Side-chain swaps in a nanobody against a DUF3783 protein

The target is a DUF3783 domain-containing protein from Oscillospiraceae.

Target sequence: MFMSRKLLLFGFEELPTILAAAAAAGPFGAEVVPVARQDYNKPLAVLAGLDDDPGTVLPFNGGPLGGRMVVLCGLEDQVDRLLPALSQAGIGRDCLKAVLTPHNRTWTAVKLYQELLREHQAMNGR

Starting nanobody, numbered sequentially along the chain: QVQLQESGGGLVQAGGSLRLSCAASGSITGLAAMGWYRQAPGKQREFVAISSITVNIVAGSVKGRFTISRDNAKNTVYLQMNSLEPEDTAVYYCNVYQNGRSYWGQGTQVTVSA

In silico complex, binder last:
Amino acid sequence: MFMSRKLLLFGFEELPTILAAAAAAGPFGAEVVPVARQDYNKPLAVLAGLDDDPGTVLPFNGGPLGGRMVVLCGLEDQVDRLLPALSQAGIGRDCLKAVLTPHNRTWTAVKLYQELLREHQAMNGR
Amino acid sequence: QVQLQESGGGLVQAGGSLRLSCAASGSITGLAAMGWYRQAPGKQREFVAISSITVNIVAGSVKGRFTISRDNAKNTVYLQMNSLEPEDTAVYYCNVYQNGRSYWGQGTQVTVSA
């Protein structure tokens, strides 16, 4: 069974940014999935539609992540082409990016964002 | 210079359905993106759905339950809301994006009782 191609969007609240992501994702057959802040504490696999939502997680009541993040689902073989396309659409270095993996699929958006931010800052601090 | 009129809100039991409509008038074109945001009490306004000339996008939290459609001849966008849940309770705002500007309706209340 092939996983459907999705681009999960976190921190994309304005229409132009959501539309830009959709335009970049379209040629790759990827659907954009804007994620509401109330869902930032749900596992990534649930947000990607790969696992059922058991409905036991209380809505997230924290603040914004602090920036934008995208998670690539089912697009592992397209990263080298997709990242430049995202950058051309204005979704560049200011947006953290990750691939959904067996390792991180149970992580929340908050946890993933903090890990990516730590990695991004370590790379830019050299 | 774009005016928006929402309708279709109301009170519905969980599991029920509602259909929201938003008619745009004024200097609106068929190239405009038209859609919906919602705001529950004490929360930030959040994206629900948008219909553009190239793509329809629905927020993950309502995917599979809500469907957006539009009638360009009437400059009207619709939000079909099925399998409603109490957490869908909010004021729903029509939003139109055209030529770098956003236009907002006054909102229509949707209340989903348990």
């Amino acid at each position: 069974m092939f996983m459907s191609r999705k681009l999960l969007l976190f921190g994309f609240e304005e229409l132009p940014t959501i539309l830009a992501a959709a335009a970049a994702a379209g040629p790759f057959g990827a659907e954009v999935v804007p994620v509401a802040r109330q869902d930032y504490n749900k596992p990534l696999a649930v947000l990607a539609g790969l696992d059922d939502d058991p409905g036991t997680v209380l809505p997230f009541n924290g603040g914004p992540l602090g920036g934008r993040m995208v998670v690539l689902c089912g697009l592992e073989d397209q990263v080298d082409r997709l990242l430049p396309a995202l950058s051309q659409a204005g979704i560049g270095r200011d947006c953290l990016k990750a691939v959904l993996t067996p390792h991180n699929r149970t992580w929340t958006a908050v946890k993933l964002y903090q890990e990516l931010l730590r990695e991004h800052q370590a790379m830019n601090g050299r | 210079q774009v005016q928006l009129q929402e309708s279709g809100g109301g009170l519905v039991q969980a599991g029920g359905s509602l259909r929201l409509s938003c008619a745009a008038s004024g200097s609106i074109t068929g190239l405009a993106a038209m859609g919906w945001y919602r705001q529950a009490p004490g929360k930030q306004r959040e994206f629900v759905a948008i219909s553009s000339i190239t793509v329809n996008i629905v927020a993950g939290s309502v995917k599979g339950r809500f469907t957006i459609s539009r009638d360009n001849a009437k400059n009207t966008v619709y939000l079909q809301m099925n399998s409603l849940e109490p957490e869908d309770t909010a004021v729903y705002y029509c939003n139109v994006y055209q030529n770098g500007r956003s236009y907002w309706g006054q909102g229509t209340q949707v209340t989903v009782s348990a």

All structures and outcomes here are computed predictions about the interface, not measurements.

1. Q: Would V58W likely compromise the binder's hold on the target? A: Yes, the predicted hold loosens. In CDR2, valine and tryptophan alike only graze target P34. The larger ring gains nothing, though the contacts do not explain why it does harm. The starting design remains the parent sequence.

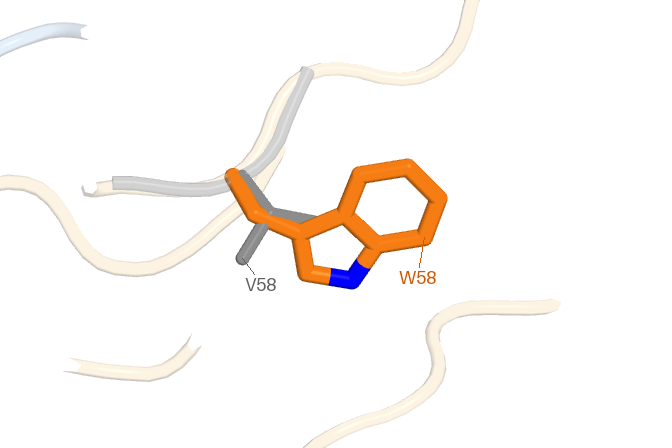
V58W, with the old side chain gray and the new one orange; target residues, blue in other close-ups, are too distant to be drawn. Only one of the repeated predictions is pictured each time, with dashes for its possible hydrogen bonds; the text counts only contacts that most of the models share.

2. Q: Is A33L/A59G/Y97L worth pursuing for binding? A: No, it is predicted to bind far worse. In the parent sequence, Y97 in CDR3 rests against target P16, while A33 in CDR1 and A59 in CDR2 brush target L19 and P34, respectively. The variant cannot be placed reliably on the target, so its contacts are unknown, and no single swap can be blamed.

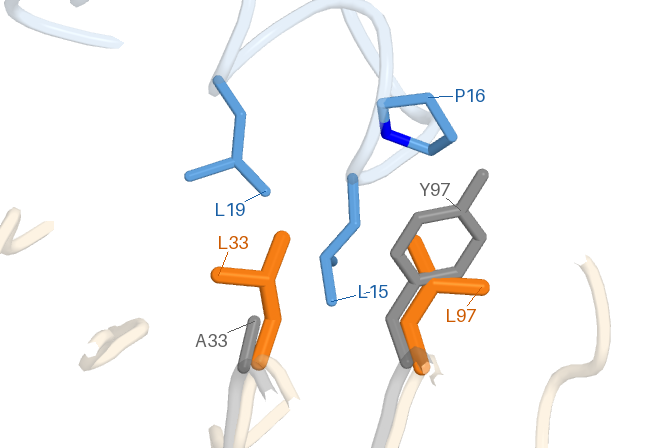
Y97L and A33L, laid onto the parent's pose beside target L15, P16 and L19.

3. Q: Does I50M do anything to binding at all? A: Yes, it strengthens predicted binding. Isoleucine at this CDR2 position meets only target L15, whereas methionine reaches L15, I18 and L19. Its longer, flexible chain probably fits this hydrophobic helix face better. Binder Y37, S52 and N95 also gain packing against target E13, L19 and L15, respectively. I50M enters the parent sequence.

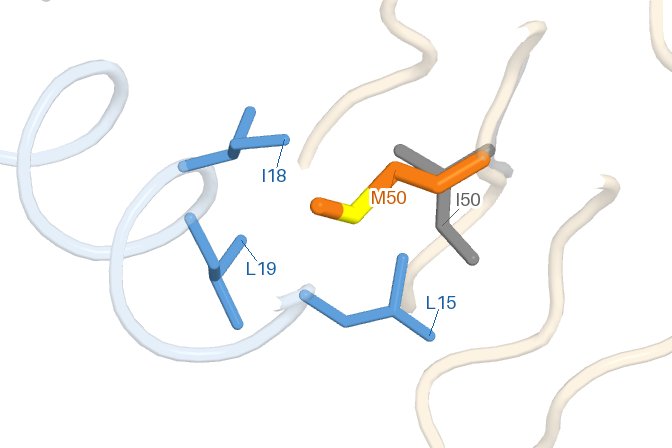
I50M with target L15, I18 and L19.

4. Q: A59W/Y97I and the parent sequence bind about equally: true or false? A: False; the variant is expected to bind far worse, and has no dependable bound arrangement. Binder Y97 lies against target L15 and P16 in the parent, and A59 skims target P34. Either losing the tyrosine ring or adding a bulky tryptophan could be responsible.

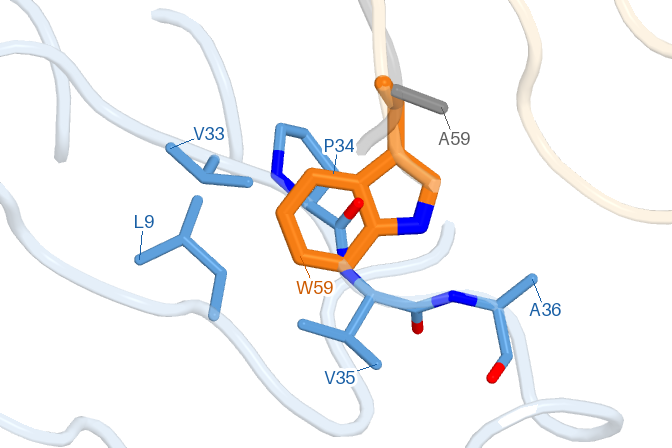
A59W, laid onto the parent's pose near target L9, V33, P34, V35 and A36.

5. Q: Frankly, is S52F/Y97M bad news for binding? A: Yes, modelled binding suffers badly. The small S52 in CDR2, which sits against target L19, becomes a large aromatic residue, and binder Y97 again loses the ring that meets target L15 and P16. No trustworthy complex emerges. Suspicion gathers on position 97, although it has so far changed only in company.

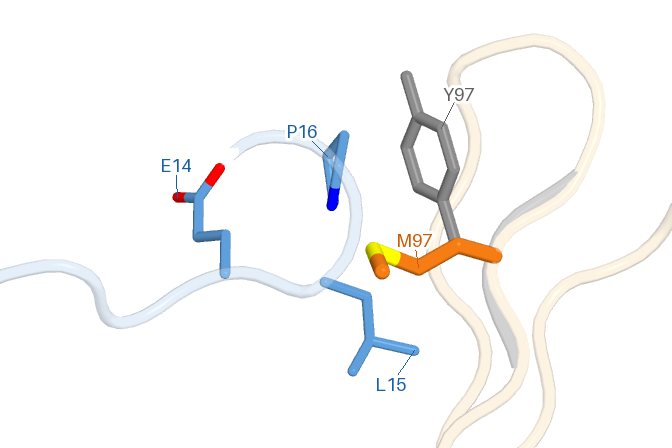
Y97M, laid onto the parent's pose beside target E14, L15 and P16.

6. Q: Does S52D weaken the interaction between binder and target? A: No, the computed interaction is essentially unaffected. Aspartate keeps serine's contact with target L19, and a leucine offers its charge nothing to pair with. Elsewhere, binder K43 loses a hydrogen bond to target Q38, with no evident net cost. The parent sequence keeps S52.

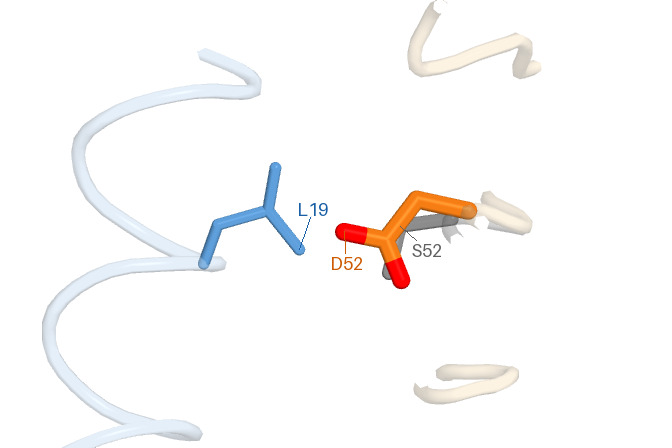
S52D beside target L19.

7. Q: Would V58G/N95Q/Y97L likely loosen the binder's hold? A: Yes, the predicted hold is far weaker, and the binder's placement becomes uncertain. In the parent, N95 and Y97 of CDR3 both contact target L15, Y97 also meets target P16, and V58 is marginal at target P34. Disturbed CDR3 packing is a plausible cause, but glycine could also make CDR2 floppier.

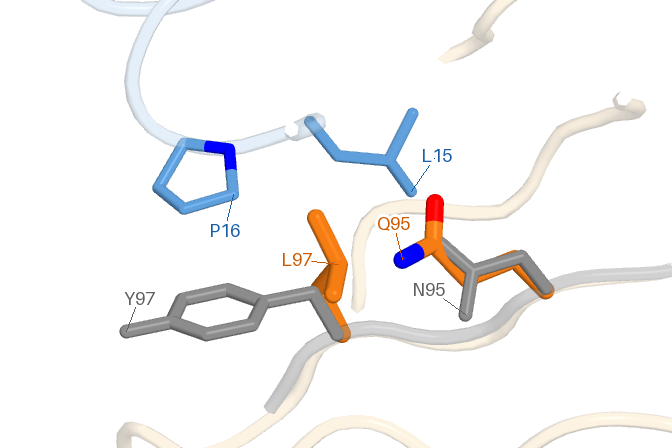
Y97L and N95Q, laid onto the parent's pose with target L15 and P16.

8. Q: Does N95G/Y97N merit pursuing for binding? A: No, it is expected to bind far worse, with no reliable complex to inspect. Glycine removes a side chain that touches target L15, and asparagine puts a short polar group where tyrosine covers target L15 and P16. Together they probably leave this nonpolar patch poorly covered.

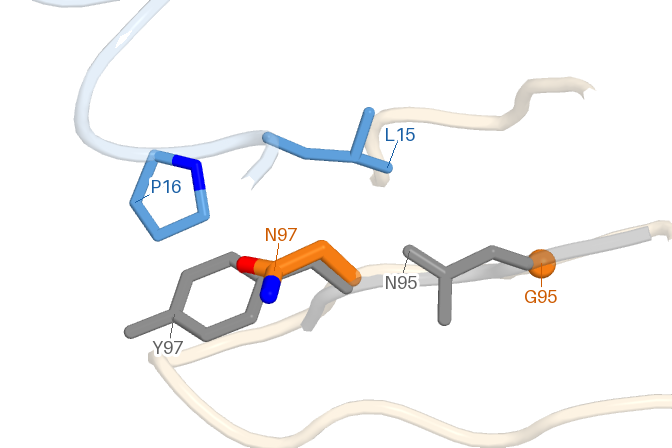
Y97N and N95G, laid onto the parent's pose with target L15 and P16.

9. Q: Does A33I/N95I make any difference to binding? A: Yes, it weakens predicted binding. Binder I33 presses against target L15 and L19, where alanine only grazes L15, and I95 keeps asparagine's contact with L15. However, framework Y37 loses its hydrogen bond to the target L15 backbone, and binder Y97 loses its contact with that leucine. The branched side chains may nudge the helix out of place, so added hydrophobic contact need not pay. Neither swap is kept.

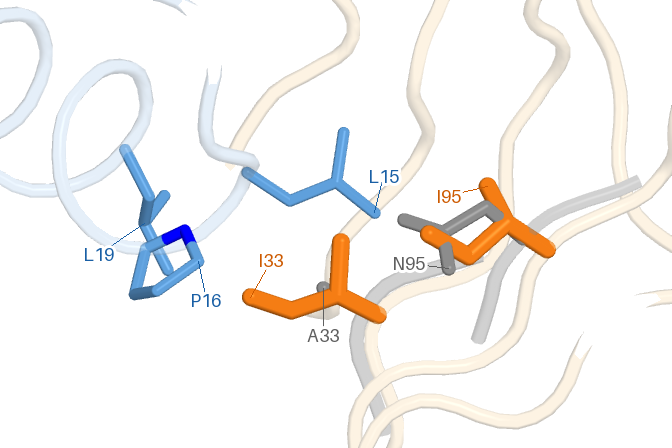
A33I and N95I with target L15, P16 and L19.

10. Q: True or false: G35N/V55I binds about as well as the parent sequence? A: False; computed binding is far worse, and no convincing placement is found. In the parent, G35 in CDR1 lightly touches target L15, and V55 in CDR2 just reaches target L19 and A22. Both swaps add bulk near the helix, and asparagine brings a polar amide toward a leucine. Either could be the trouble.

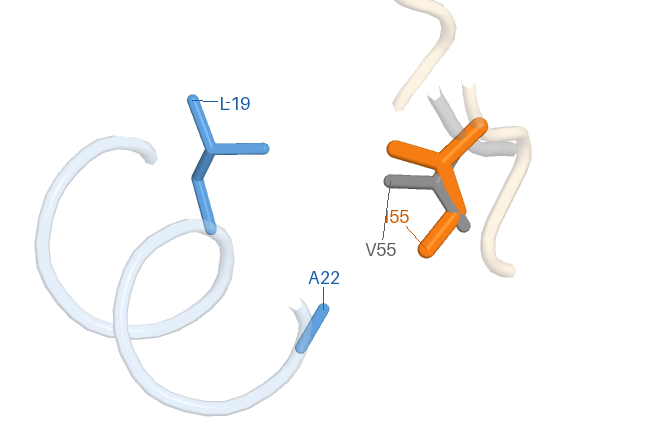
V55I, laid onto the parent's pose near target L19 and A22.

11. Q: Plainly put, is Y97M alone bad news for binding? A: Yes, predicted binding falls sharply. Replacing the tyrosine that lies against target L15 and P16 is enough to lose a credible complex. Methionine is hydrophobic too, so the flat ring probably matters, as aromatic rings stack well on proline. That reading also fits the variants carrying leucine, isoleucine or asparagine here, and leaves their accompanying swaps unjudged.

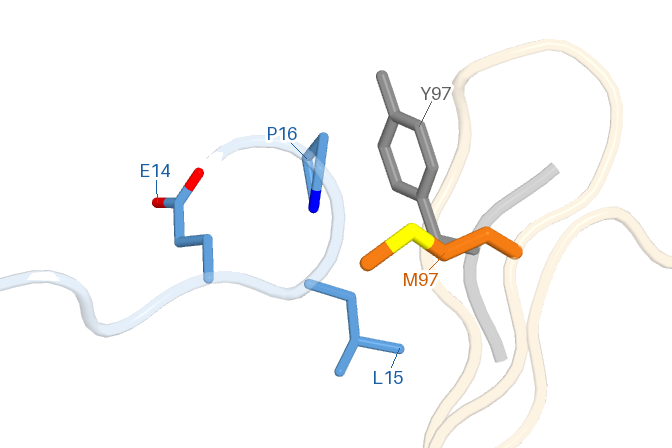
Y97M alone, laid onto the parent's pose beside target E14, L15 and P16.

12. Q: Does M50I/I53S weaken the interaction? A: Yes, the modelled interaction is weaker. Back at position 50, isoleucine touches target L15 and L19 but misses I18, and binder Y37 loses its packing against target E13. Position 53 in CDR2 has no consistent target contact with either side chain, so methionine's lost reach is the likelier cause.

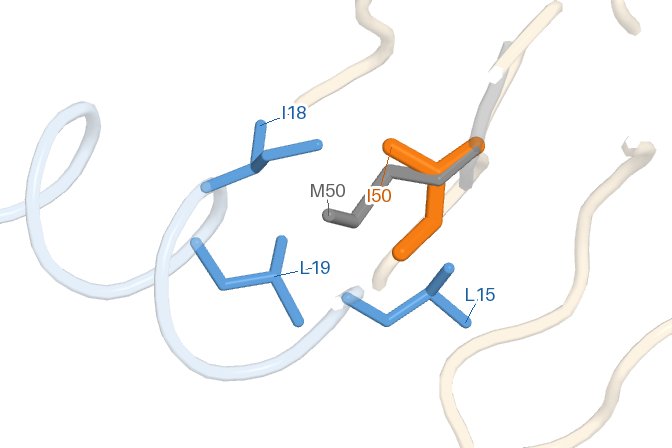
M50I, from M50I/I53S, with target L15, I18 and L19.

13. Q: Would G30N/M50I/N99D likely compromise the hold on the target? A: Yes, the hold is expected to slacken. Binder positions 30 in CDR1 and 99 in CDR3 make no lasting contact before or after. Position 50 again gives up target I18, which points to the same explanation without isolating it.

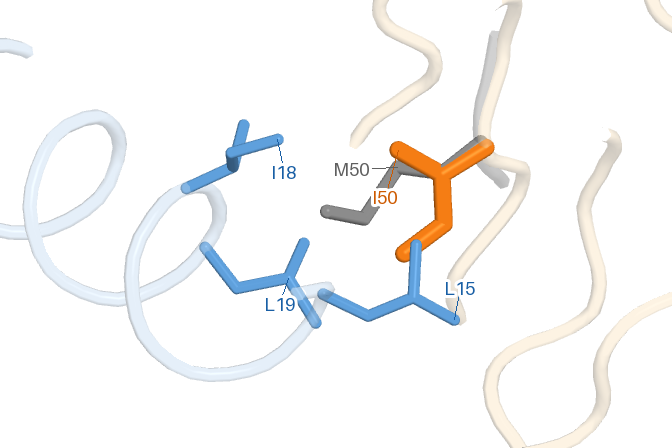
M50I, from G30N/M50I/N99D, with target L15, I18 and L19.

14. Q: Is G30N/M50I worth pursuing for binding? A: No, it is predicted to bind worse, so the decline does not require N99D. Binder N30 has no steady partner on the target, I50 falls short of target I18, and Y37 no longer nestles against target E13. This mirrors the gain from I50M alone, and the parent sequence keeps M50.

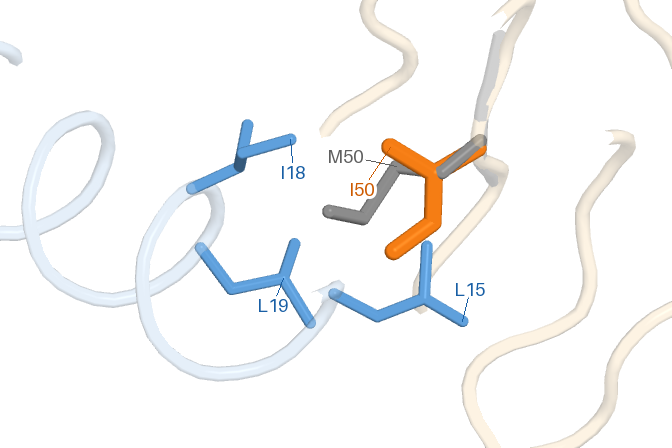
M50I, from G30N/M50I, with target L15, I18 and L19.

15. Q: Does V58L/A59L do anything to binding? A: Yes, it strengthens computed binding. Binder A59 only brushes target P34, but L59 lies along P34, V35 and A36, where a strand runs into a loop. Binder L58 stays as marginal as valine. Leucine's nonpolar reach at 59 is a plausible source of the gain, though the swaps are not tested apart. The improvement comes despite losing the binder K43 hydrogen bond to target Q38 and the S52 contact with target L19. Both swaps join the parent sequence.

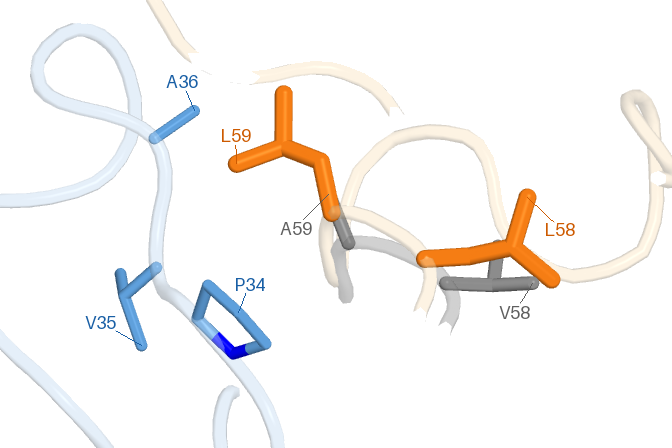
A59L and V58L with target P34, V35 and A36.

16. Q: G30N/G35A/L58I and the parent sequence bind about equally: true or false? A: False; the variant is predicted to bind better. The methyl group of binder A35 settles against target L15, which glycine hardly reaches, while N30 has no steady contact and I58 still only skims target P34. Binder A33 gains packing against target L19, as framework Y37 and F47 lose theirs against target L15. Alanine may fill a small nonpolar gap that would suit the earlier asparagine poorly, but the credit belongs to the set. All three swaps are carried forward.

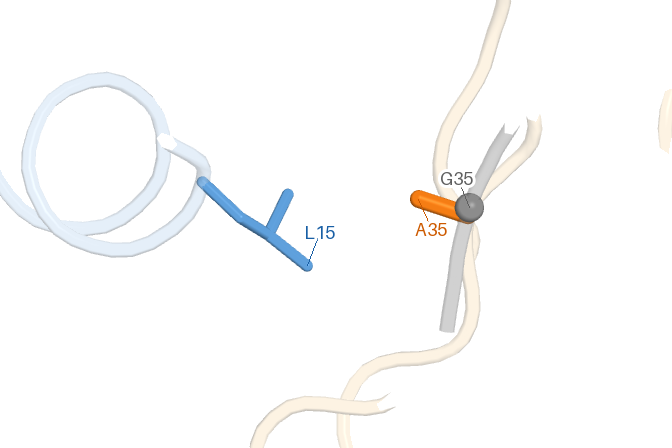
G35A beside target L15.

17. Q: Honestly, is N95K bad news for binding? A: No, the prediction is neutral. In the current parent, N95 only grazes target L15; lysine lies against it and forms a salt bridge with target E14. Binder Y37 and F47 regain packing against L15, and F47 adds a backbone hydrogen bond to target E13. In exchange, binder A33 loses target L19, and Y37 loses its hydrogen bond to the target L15 backbone. Gains and losses appear to cancel, and the swap is not kept.

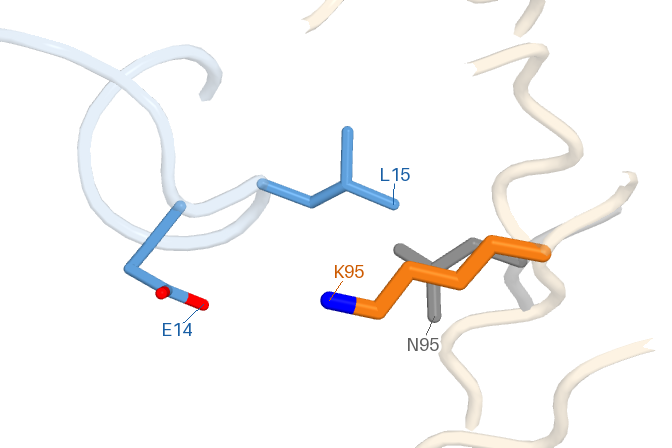
N95K with target E14 and L15.

The best design is variant 16, which carries G30N/G35A/I50M/V58I/A59L relative to the start. It is predicted to bind far better than the starting nanobody, with a confidently modelled interface.

Final sequence: QVQLQESGGGLVQAGGSLRLSCAASGSITNLAAMAWYRQAPGKQREFVAMSSITVNIILGSVKGRFTISRDNAKNTVYLQMNSLEPEDTAVYYCNVYQNGRSYWGQGTQVTVSA

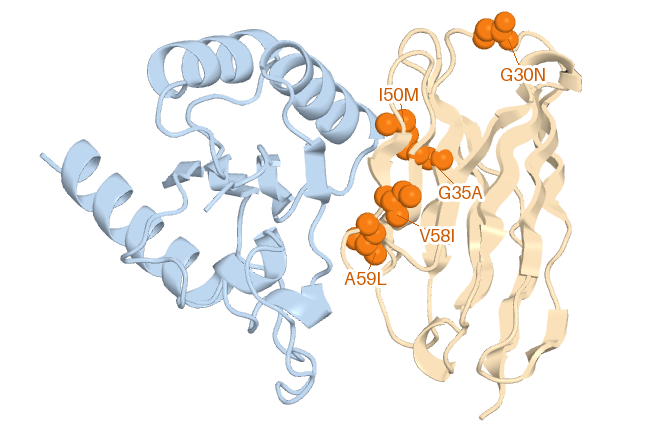
The whole final complex, with the target pale blue, the binder pale orange and the side chains that differ from the start as orange spheres.

What does this target want from a binder? The predictions favor well-fitted nonpolar cover on two patches. On the target helix bearing L15, P16, I18 and L19, they favor the aromatic Y97, a long, flexible methionine at binder position 50, and small side chains at 33 and 35, both alanine in the best design. Around target P34, they favor hydrophobic F47, I57 and L59, although the support for L59, like that for the two alanines, comes from combined swaps.

Polar framework contacts, present in both the starting and final models, flank this packing. Binder Y37 hydrogen-bonds to the backbone of target E13 and L15, G60 pairs backbone to backbone with target P34, and K63 forms a salt bridge with target E31 despite the like charge of target K6 nearby. The final model also has binder Q44 hydrogen-bonded to target R37. No swap tests these positions.

Above all, the predictions argue against replacing Y97 with a nonaromatic residue. They also disfavor isoleucine at 50, tryptophan at 58, and the bulkier pairs A33I/N95I and G35N/V55I beside the helix. Adding charge through S52D or N95K brings no predicted gain, even when a salt bridge forms.